# Substitutions in a minibinder against an Actinomycetes acetyltransferase

The target was an acetyltransferase from Actinomycetes.

Target sequence: MDRITTERLVLRPFTPQDLDDLHDLHRRPDVTRYLLWDARTRDETAAALATRCRETRLAAEGDNLAIAVQLRATGGLIGEFNLHWLSAELGRAEIGFVQHPDHAGRGYATEAGRQVLRLAFETHGFHRVIGMCNGSNTSSMRLMERLGMRREAYFVQGEMLKGERADLAVYALLAEEWRGARPQVPAPGLPTARG

Starting minibinder: MEKPLSSAPDIIDLVVRALKAVKKDVKYISLQVLVETKDYVLLRVRIKYKNGAEKMYFLKVKKTPEMNYRRLSSLPDEEFAKKVLKYAEQA

Predicted starting complex, target first:
Amino acid sequence: MDRITTERLVLRPFTPQDLDDLHDLHRRPDVTRYLLWDARTRDETAAALATRCRETRLAAEGDNLAIAVQLRATGGLIGEFNLHWLSAELGRAEIGFVQHPDHAGRGYATEAGRQVLRLAFETHGFHRVIGMCNGSNTSSMRLMERLGMRREAYFVQGEMLKGERADLAVYALLAEEWRGARPQVPAPGLPTARG
Amino acid sequence: MEKPLSSAPDIIDLVVRALKAVKKDVKYISLQVLVETKDYVLLRVRIKYKNGAEKMYFLKVKKTPEMNYRRLSSLPDEEFAKKVLKYAEQA
Repeated sequence: MDRITTERLVLRPFTPQDLDDLHDLHRRPDVTRYLLWDARTRDETAAALATRCRETRLAAEGDNLAIAVQLRATGGLIGEFNLHWLSAELGRAEIGFVQHPDHAGRGYATEAGRQVLRLAFETHGFHRVIGMCNGSNTSSMRLMERLGMRREAYFVQGEMLKGERADLAVYALLAEEWRGARPQVPAPGLPTARG
Repeated sequence: MEKPLSSAPDIIDLVVRALKAVKKDVKYISLQVLVETKDYVLLRVRIKYKNGAEKMYFLKVKKTPEMNYRRLSSLPDEEFAKKVLKYAEQA
């Protein structure tokens, strides 16, 4: 992926130089509470980073794009997104994210997530993007709502989270809903975007 | 009358027990439903091993009347896992 610069952020591929910042994020039990993995040691983070450094493009179904979210003001890593190509036939992808708690509440995740959705719909042409989270993870559910995603499913005990039964919330956004939320130049007879 | 097929939570329970029976030195298993249809459940599987290794993959599990906890629960774990995983394929 090419670098994406926003008002306050840079979205880019991971590099080996991200290890300290990524470990500061991944070592925290509060960060991993609702993730499918536990807080990581530095060595475990280094292995995860090596994988992320290879996940630089969506070329085929099954590929994952790992996206570092860097704050322009400091150069520090404040979170990450990923975009996972679930189905070529259905045009389906999944968005995921991890935000550093010390940077929460400033609109950074919304600012970054809009660019990741733009990449999914406008660059890669996906039809449908889903996001999933633990049913108790209210901050993630609120973020997906702020991104314009609709809650499509709530699976009571629809996940096993690190050995424990948990509810699973599923959000989705369609390409037509994404395009309908953007300003368009109307053609004669073409309605303005409505959901 | 057709028998009701197992729901996604029931399929998760079957798969967790089956994977624990066939995988060595598992610390824990995490599963998420990605898709549920009338015919199958697509699961994301993540396994954490006691040695710190992690593995992630996808598992497509057919919904059939044989995939029923009441029918399978009395089996020894190895036989249970064989019957459950017969209807599952890595995606």

All structures were predicted, and every binding outcome was computed from their interfaces rather than measured.

1. L34I and E54N, written here as L34->I and E54->N, together left predicted affinity about level with the starting design, which remained the parent. Isoleucine rested against target M132 as leucine had. Asparagine gave up the salt bridge from binder E54 to target R40, and other contacts disappeared too, including the bridge from binder K48 to target E44. These charge pairs appeared dispensable in this setting.

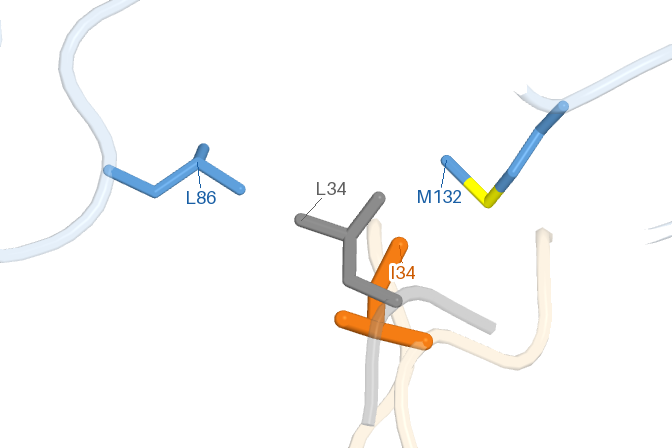
L34->I near target L86 and M132, with the old side chain in gray, the new one in orange and target residues in blue. Here and below, any dashes link polar atoms that lie close in one sampled model; the description keeps to bonds found in a majority of the models.

2. I29->E came out ahead in the prediction and became the parent. On the binder's first strand, I29 had shared a backbone hydrogen bond with target G163. Glutamate paired its backbone with target K162 instead, while still hydrogen bonding to the G163 backbone. Elsewhere, binder M56 met target H84, and binder K27 lost its salt bridge to target D38. This mixed exchange offered no clear cause for the gain.

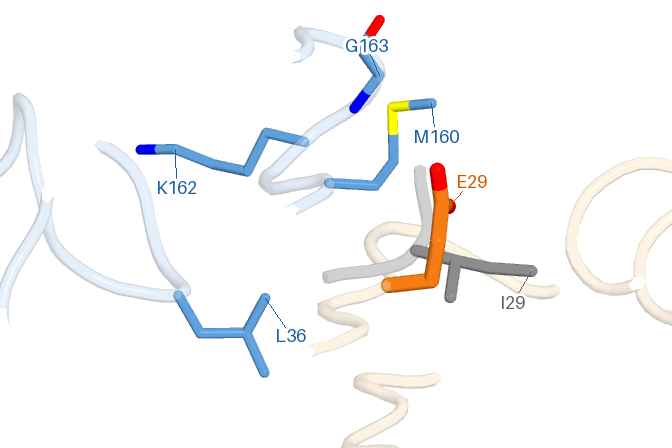
I29->E with target L36, M160, K162 and G163.

3. With V16->Y and R46->F, the modelled interface improved, and both were carried forward. In the binder's first helix, tyrosine kept valine's contact with target M160 and also reached G163. On the second strand, arginine had only grazed target L36, whereas phenylalanine lay against both L36 and W37. The bridge from binder K27 to target D38 returned, as did the backbone pairing of binder position 29 with target G163. The rings plausibly buried more nonpolar surface, though neither was tested alone.

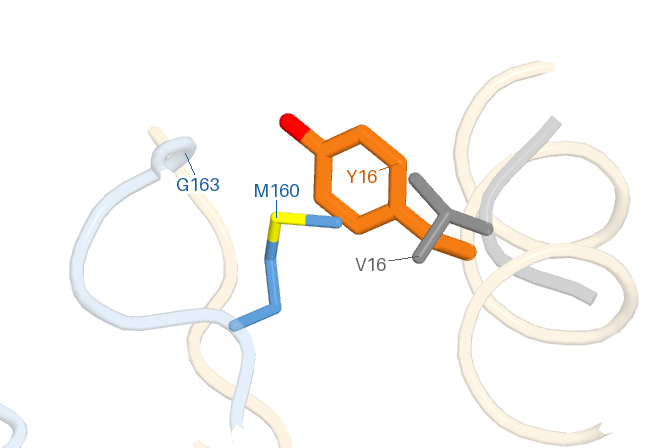
V16->Y beside target M160 and G163.

4. V35->E made no appreciable difference to predicted affinity, so the parent stayed. Valine, on the first strand, had scarcely reached target R92, while glutamate formed a salt bridge with it. The attraction may have done little more than repay the cost of drawing both charges away from water.

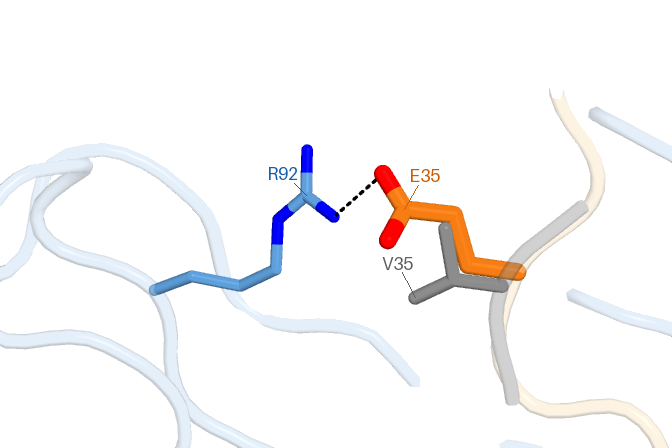
V35->E beside target R92.

5. The R70->E variant tied with the parent in the prediction and was set aside. Neither side chain at this position in the second helix held a steady contact with the target, which probably explained why even a charge reversal mattered so little.

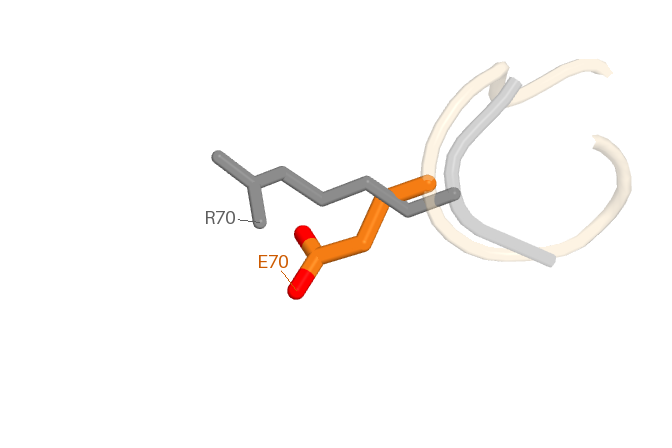
R70->E, with no target residue near enough to draw.

6. E29->I left the modelled interface about as good as before, and the parent kept its glutamate. Both residues made the same backbone hydrogen bond to target G163, and binder A8 gained a contact with target F155. Glutamate's earlier advantage thus seemed to depend on the surrounding sequence, since here either side chain could support the backbone pairing.

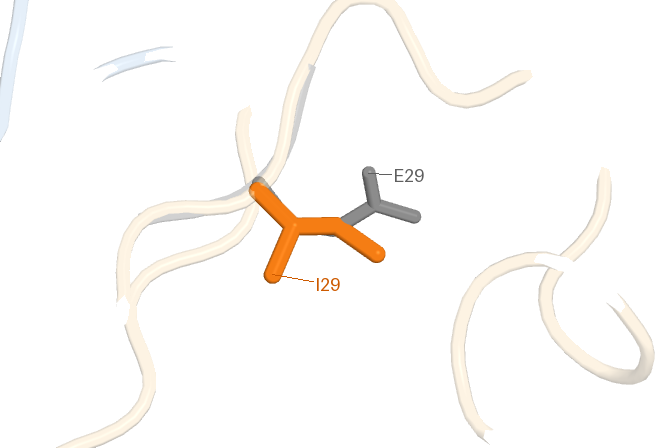
E29->I, with no target residue within drawing range.

7. Combining P9->S with E29->I kept predicted affinity roughly unchanged, and the parent was retained. Serine touched target Q157 from the first helix just as proline had, and binder position 29 held its backbone bond to target G163. The chemistry changed at both sites, but the partners did not.

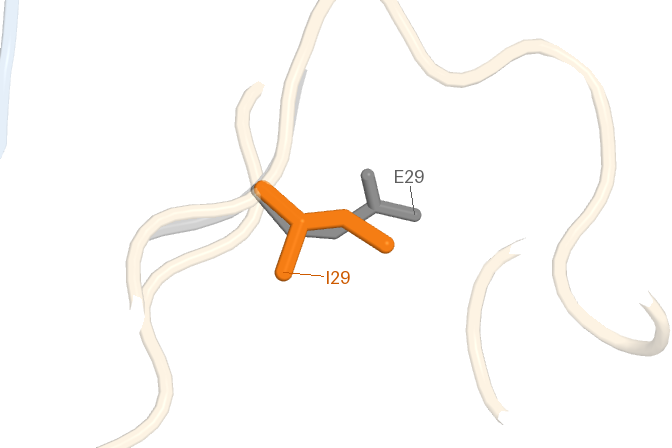
The E29->I substitution in this variant, with no target residue close enough to show.

8. A variant carrying P9->A, V26->S and Y28->G was expected to be a weaker binder and was dropped. Alanine preserved the contact with target Q157, and binder loop position 26 had no steady partner before or after. Binder Y28, however, had nestled against target W37, D38 and K162 and hydrogen bonded to both the side chain and backbone of D38. Glycine did none of this, and binder neighbors K27, E29 and S30 each lost a polar contact. Replacing the tyrosine with a residue that tends to loosen strands was the likeliest cause, although it was not isolated.

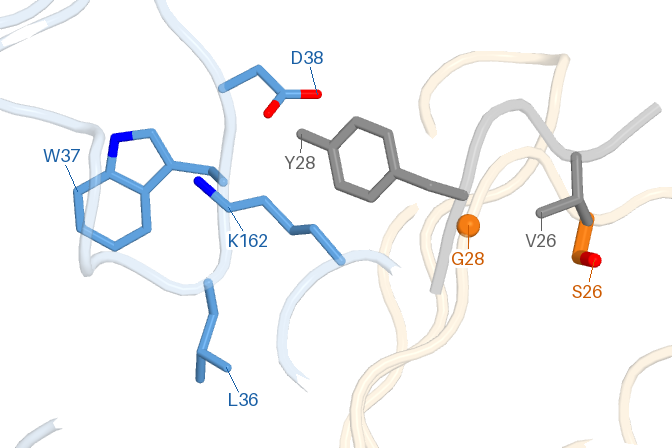
Y28->G and V26->S with target L36, W37, D38 and K162.

9. After S30->L, Q32->W and E54->D, predicted affinity decreased sharply, and the parent stood. Binder S30 had hydrogen bonded to the backbone of target L36 and K162. Binder Q32 had fitted among target L36, E159 and L168, bonding to E159, and binder E54 had paired with target R40. The variant could not be placed reliably on the target, so its contacts were unknown. Bulkier residues may have crowded the first strand's polar contacts, but the blame could not be divided among the substitutions.

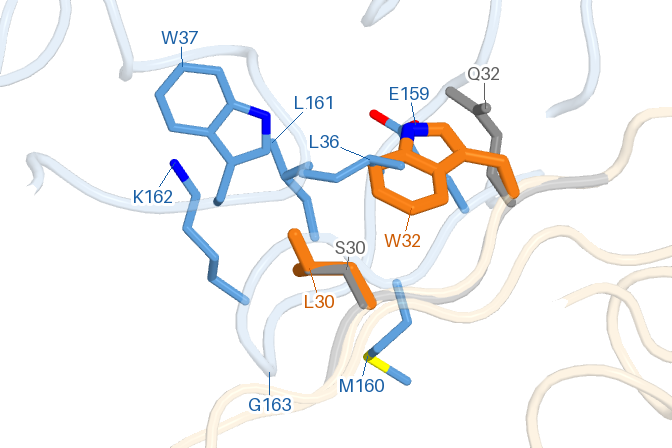
Q32->W and S30->L overlaid on the parent's pose, with target L36, W37 and E159 through G163.

10. S30->D with R44->F came out far behind in the prediction, and neither was kept. Again, the binding arrangement was too uncertain to read. Aspartate lacks the hydroxyl with which serine can donate a hydrogen bond to the target backbone. Phenylalanine could not reproduce the salt bridge to target E94 that binder R44 had made while leaning on target L36. Either loss, or both, could have been responsible.

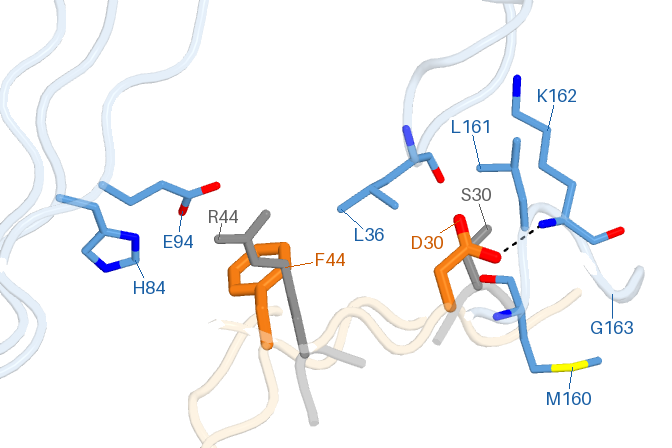
S30->D and R44->F with target residues including L36, H84, E94 and K162.

11. With Q32->Y alone, the modelled interface deteriorated, so the parent kept glutamine. Tyrosine still touched target L36 and L168 and added M132, but lost both the packing and the hydrogen bond with E159. Binder P9, I12 and Y16 also lost contacts with target Q157, G158 and G163, respectively. The site seemed to suit a slender polar side chain, with the ring perhaps disturbing how the first helix sat.

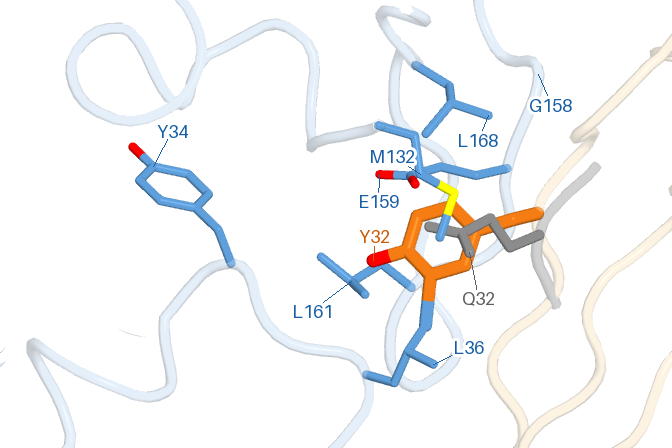
Q32->Y among target residues including L36, M132, E159 and L168.

12. R44->H and F46->Y decreased predicted affinity and were discarded. Tyrosine covered target L36 and W37 as phenylalanine had. Histidine, shorter than arginine and usually neutral, stayed against target L36 but lost the salt bridge to E94. Binder V33 also parted from target G158, and binder I12 from target M160. The missing bridge was a plausible cause, consistent with variant 10, though R44 was never changed alone.

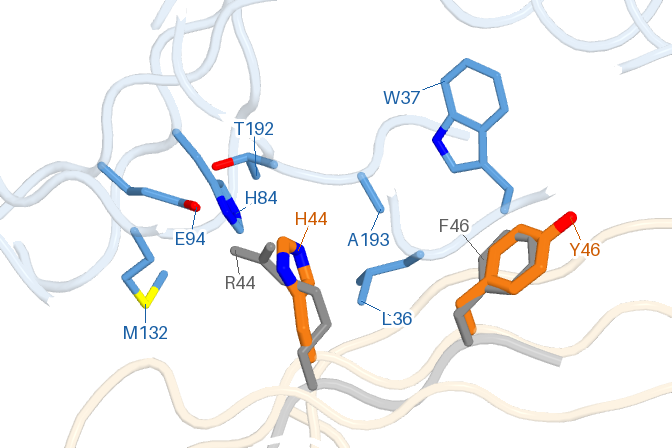
R44->H and F46->Y with target residues including L36, W37, H84 and E94.

13. Together, P9->S, E29->I and V35->E increased predicted affinity, making this variant the parent. Binder S9 kept the contact with target Q157, and binder I29 kept the backbone bond to target G163. Where valine had brushed target R92, E35 had no steady partner. All three substitutions had appeared in variants that tied with the same parent, and the contacts did not explain why the combination did better.

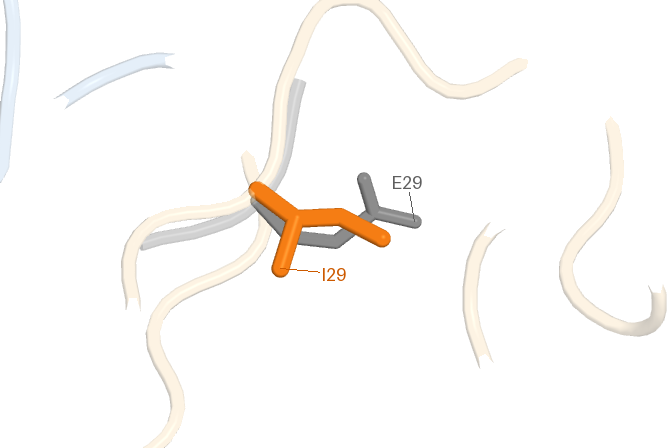
The E29->I site in this variant, with no target residue close enough to include.

14. L31->F plus F46->V finished behind the parent in the prediction and was not adopted. At binder position 31, phenylalanine retained leucine's packing and backbone hydrogen bond with target M160. At binder position 46, the smaller valine reached target L36 but no longer W37, and binder Y16 lost touch with target G163. Uncovering W37 may have been costly, though the extra bulk at position 31 could also have contributed.

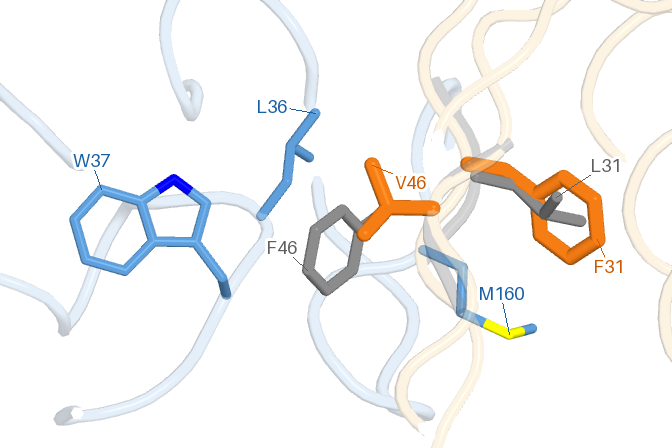
L31->F and F46->V with target L36, W37 and M160.

15. V33->M and G52->K gave what was expected to be a weaker binder, leaving the parent in place. Methionine still touched target F155 but lost valine's packing and backbone hydrogen bond with G158, while binder I12 slipped off target M160. On the third strand, lysine settled against target E44, which glycine had hardly reached. Valine favors strands, so weakened backbone pairing was a reasonable but unproven explanation.

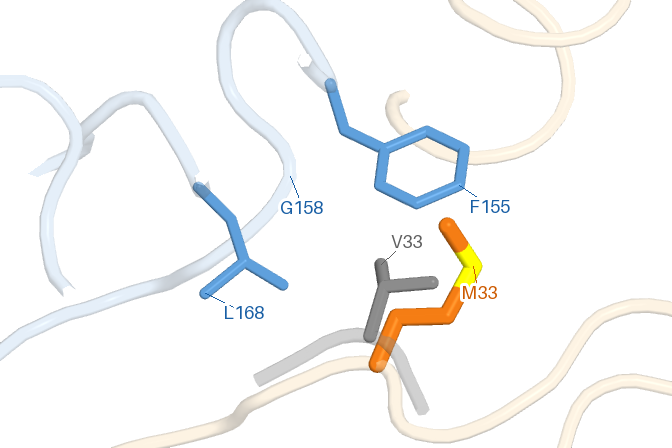
V33->M with target F155, G158 and L168.

The best design overall was variant 13, which came out far ahead of the start in the prediction, with a confidently modelled interface. It differed from the start by P9->S, V16->Y, V35->E and R46->F.

Final sequence: MEKPLSSASDIIDLVYRALKAVKKDVKYISLQVLEETKDYVLLRVFIKYKNGAEKMYFLKVKKTPEMNYRRLSSLPDEEFAKKVLKYAEQA

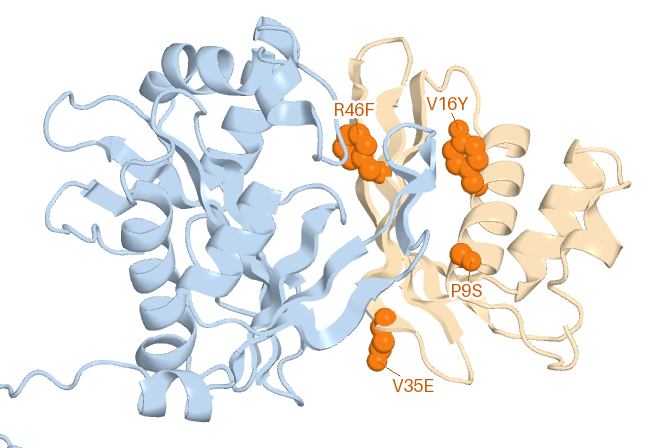
The whole final complex, with the target in pale blue, the binder in pale orange and side chains that differ from the start as orange spheres.

The predictions favored a binder whose first strand paired through the backbone at positions 29, 31 and 33 with target G163, M160 and G158. Along that strand, they favored an aromatic hydrogen bonder at 28, a small hydroxyl at 30, a slim amide at 32, and leucine and valine at 31 and 33. Around it, the better designs placed binder Y16 against target M160 and G163, binder F46 over target L36 and W37, and the long, positive binder R44 beside target E94. Several of these preferences rested on combined substitutions.

Binder positions 9, 29, 35, 54 and 70 tolerated at least one alternative, as did 34 for a similar hydrophobic residue, and an extra salt bridge to target R92 brought no predicted gain alone. The predictions disfavored variants that stripped the rings from binder positions 28 or 46, put bulk or charge at 30, placed a ring at 32, removed the charge at 44, or disrupted the strand's backbone pairing with the target.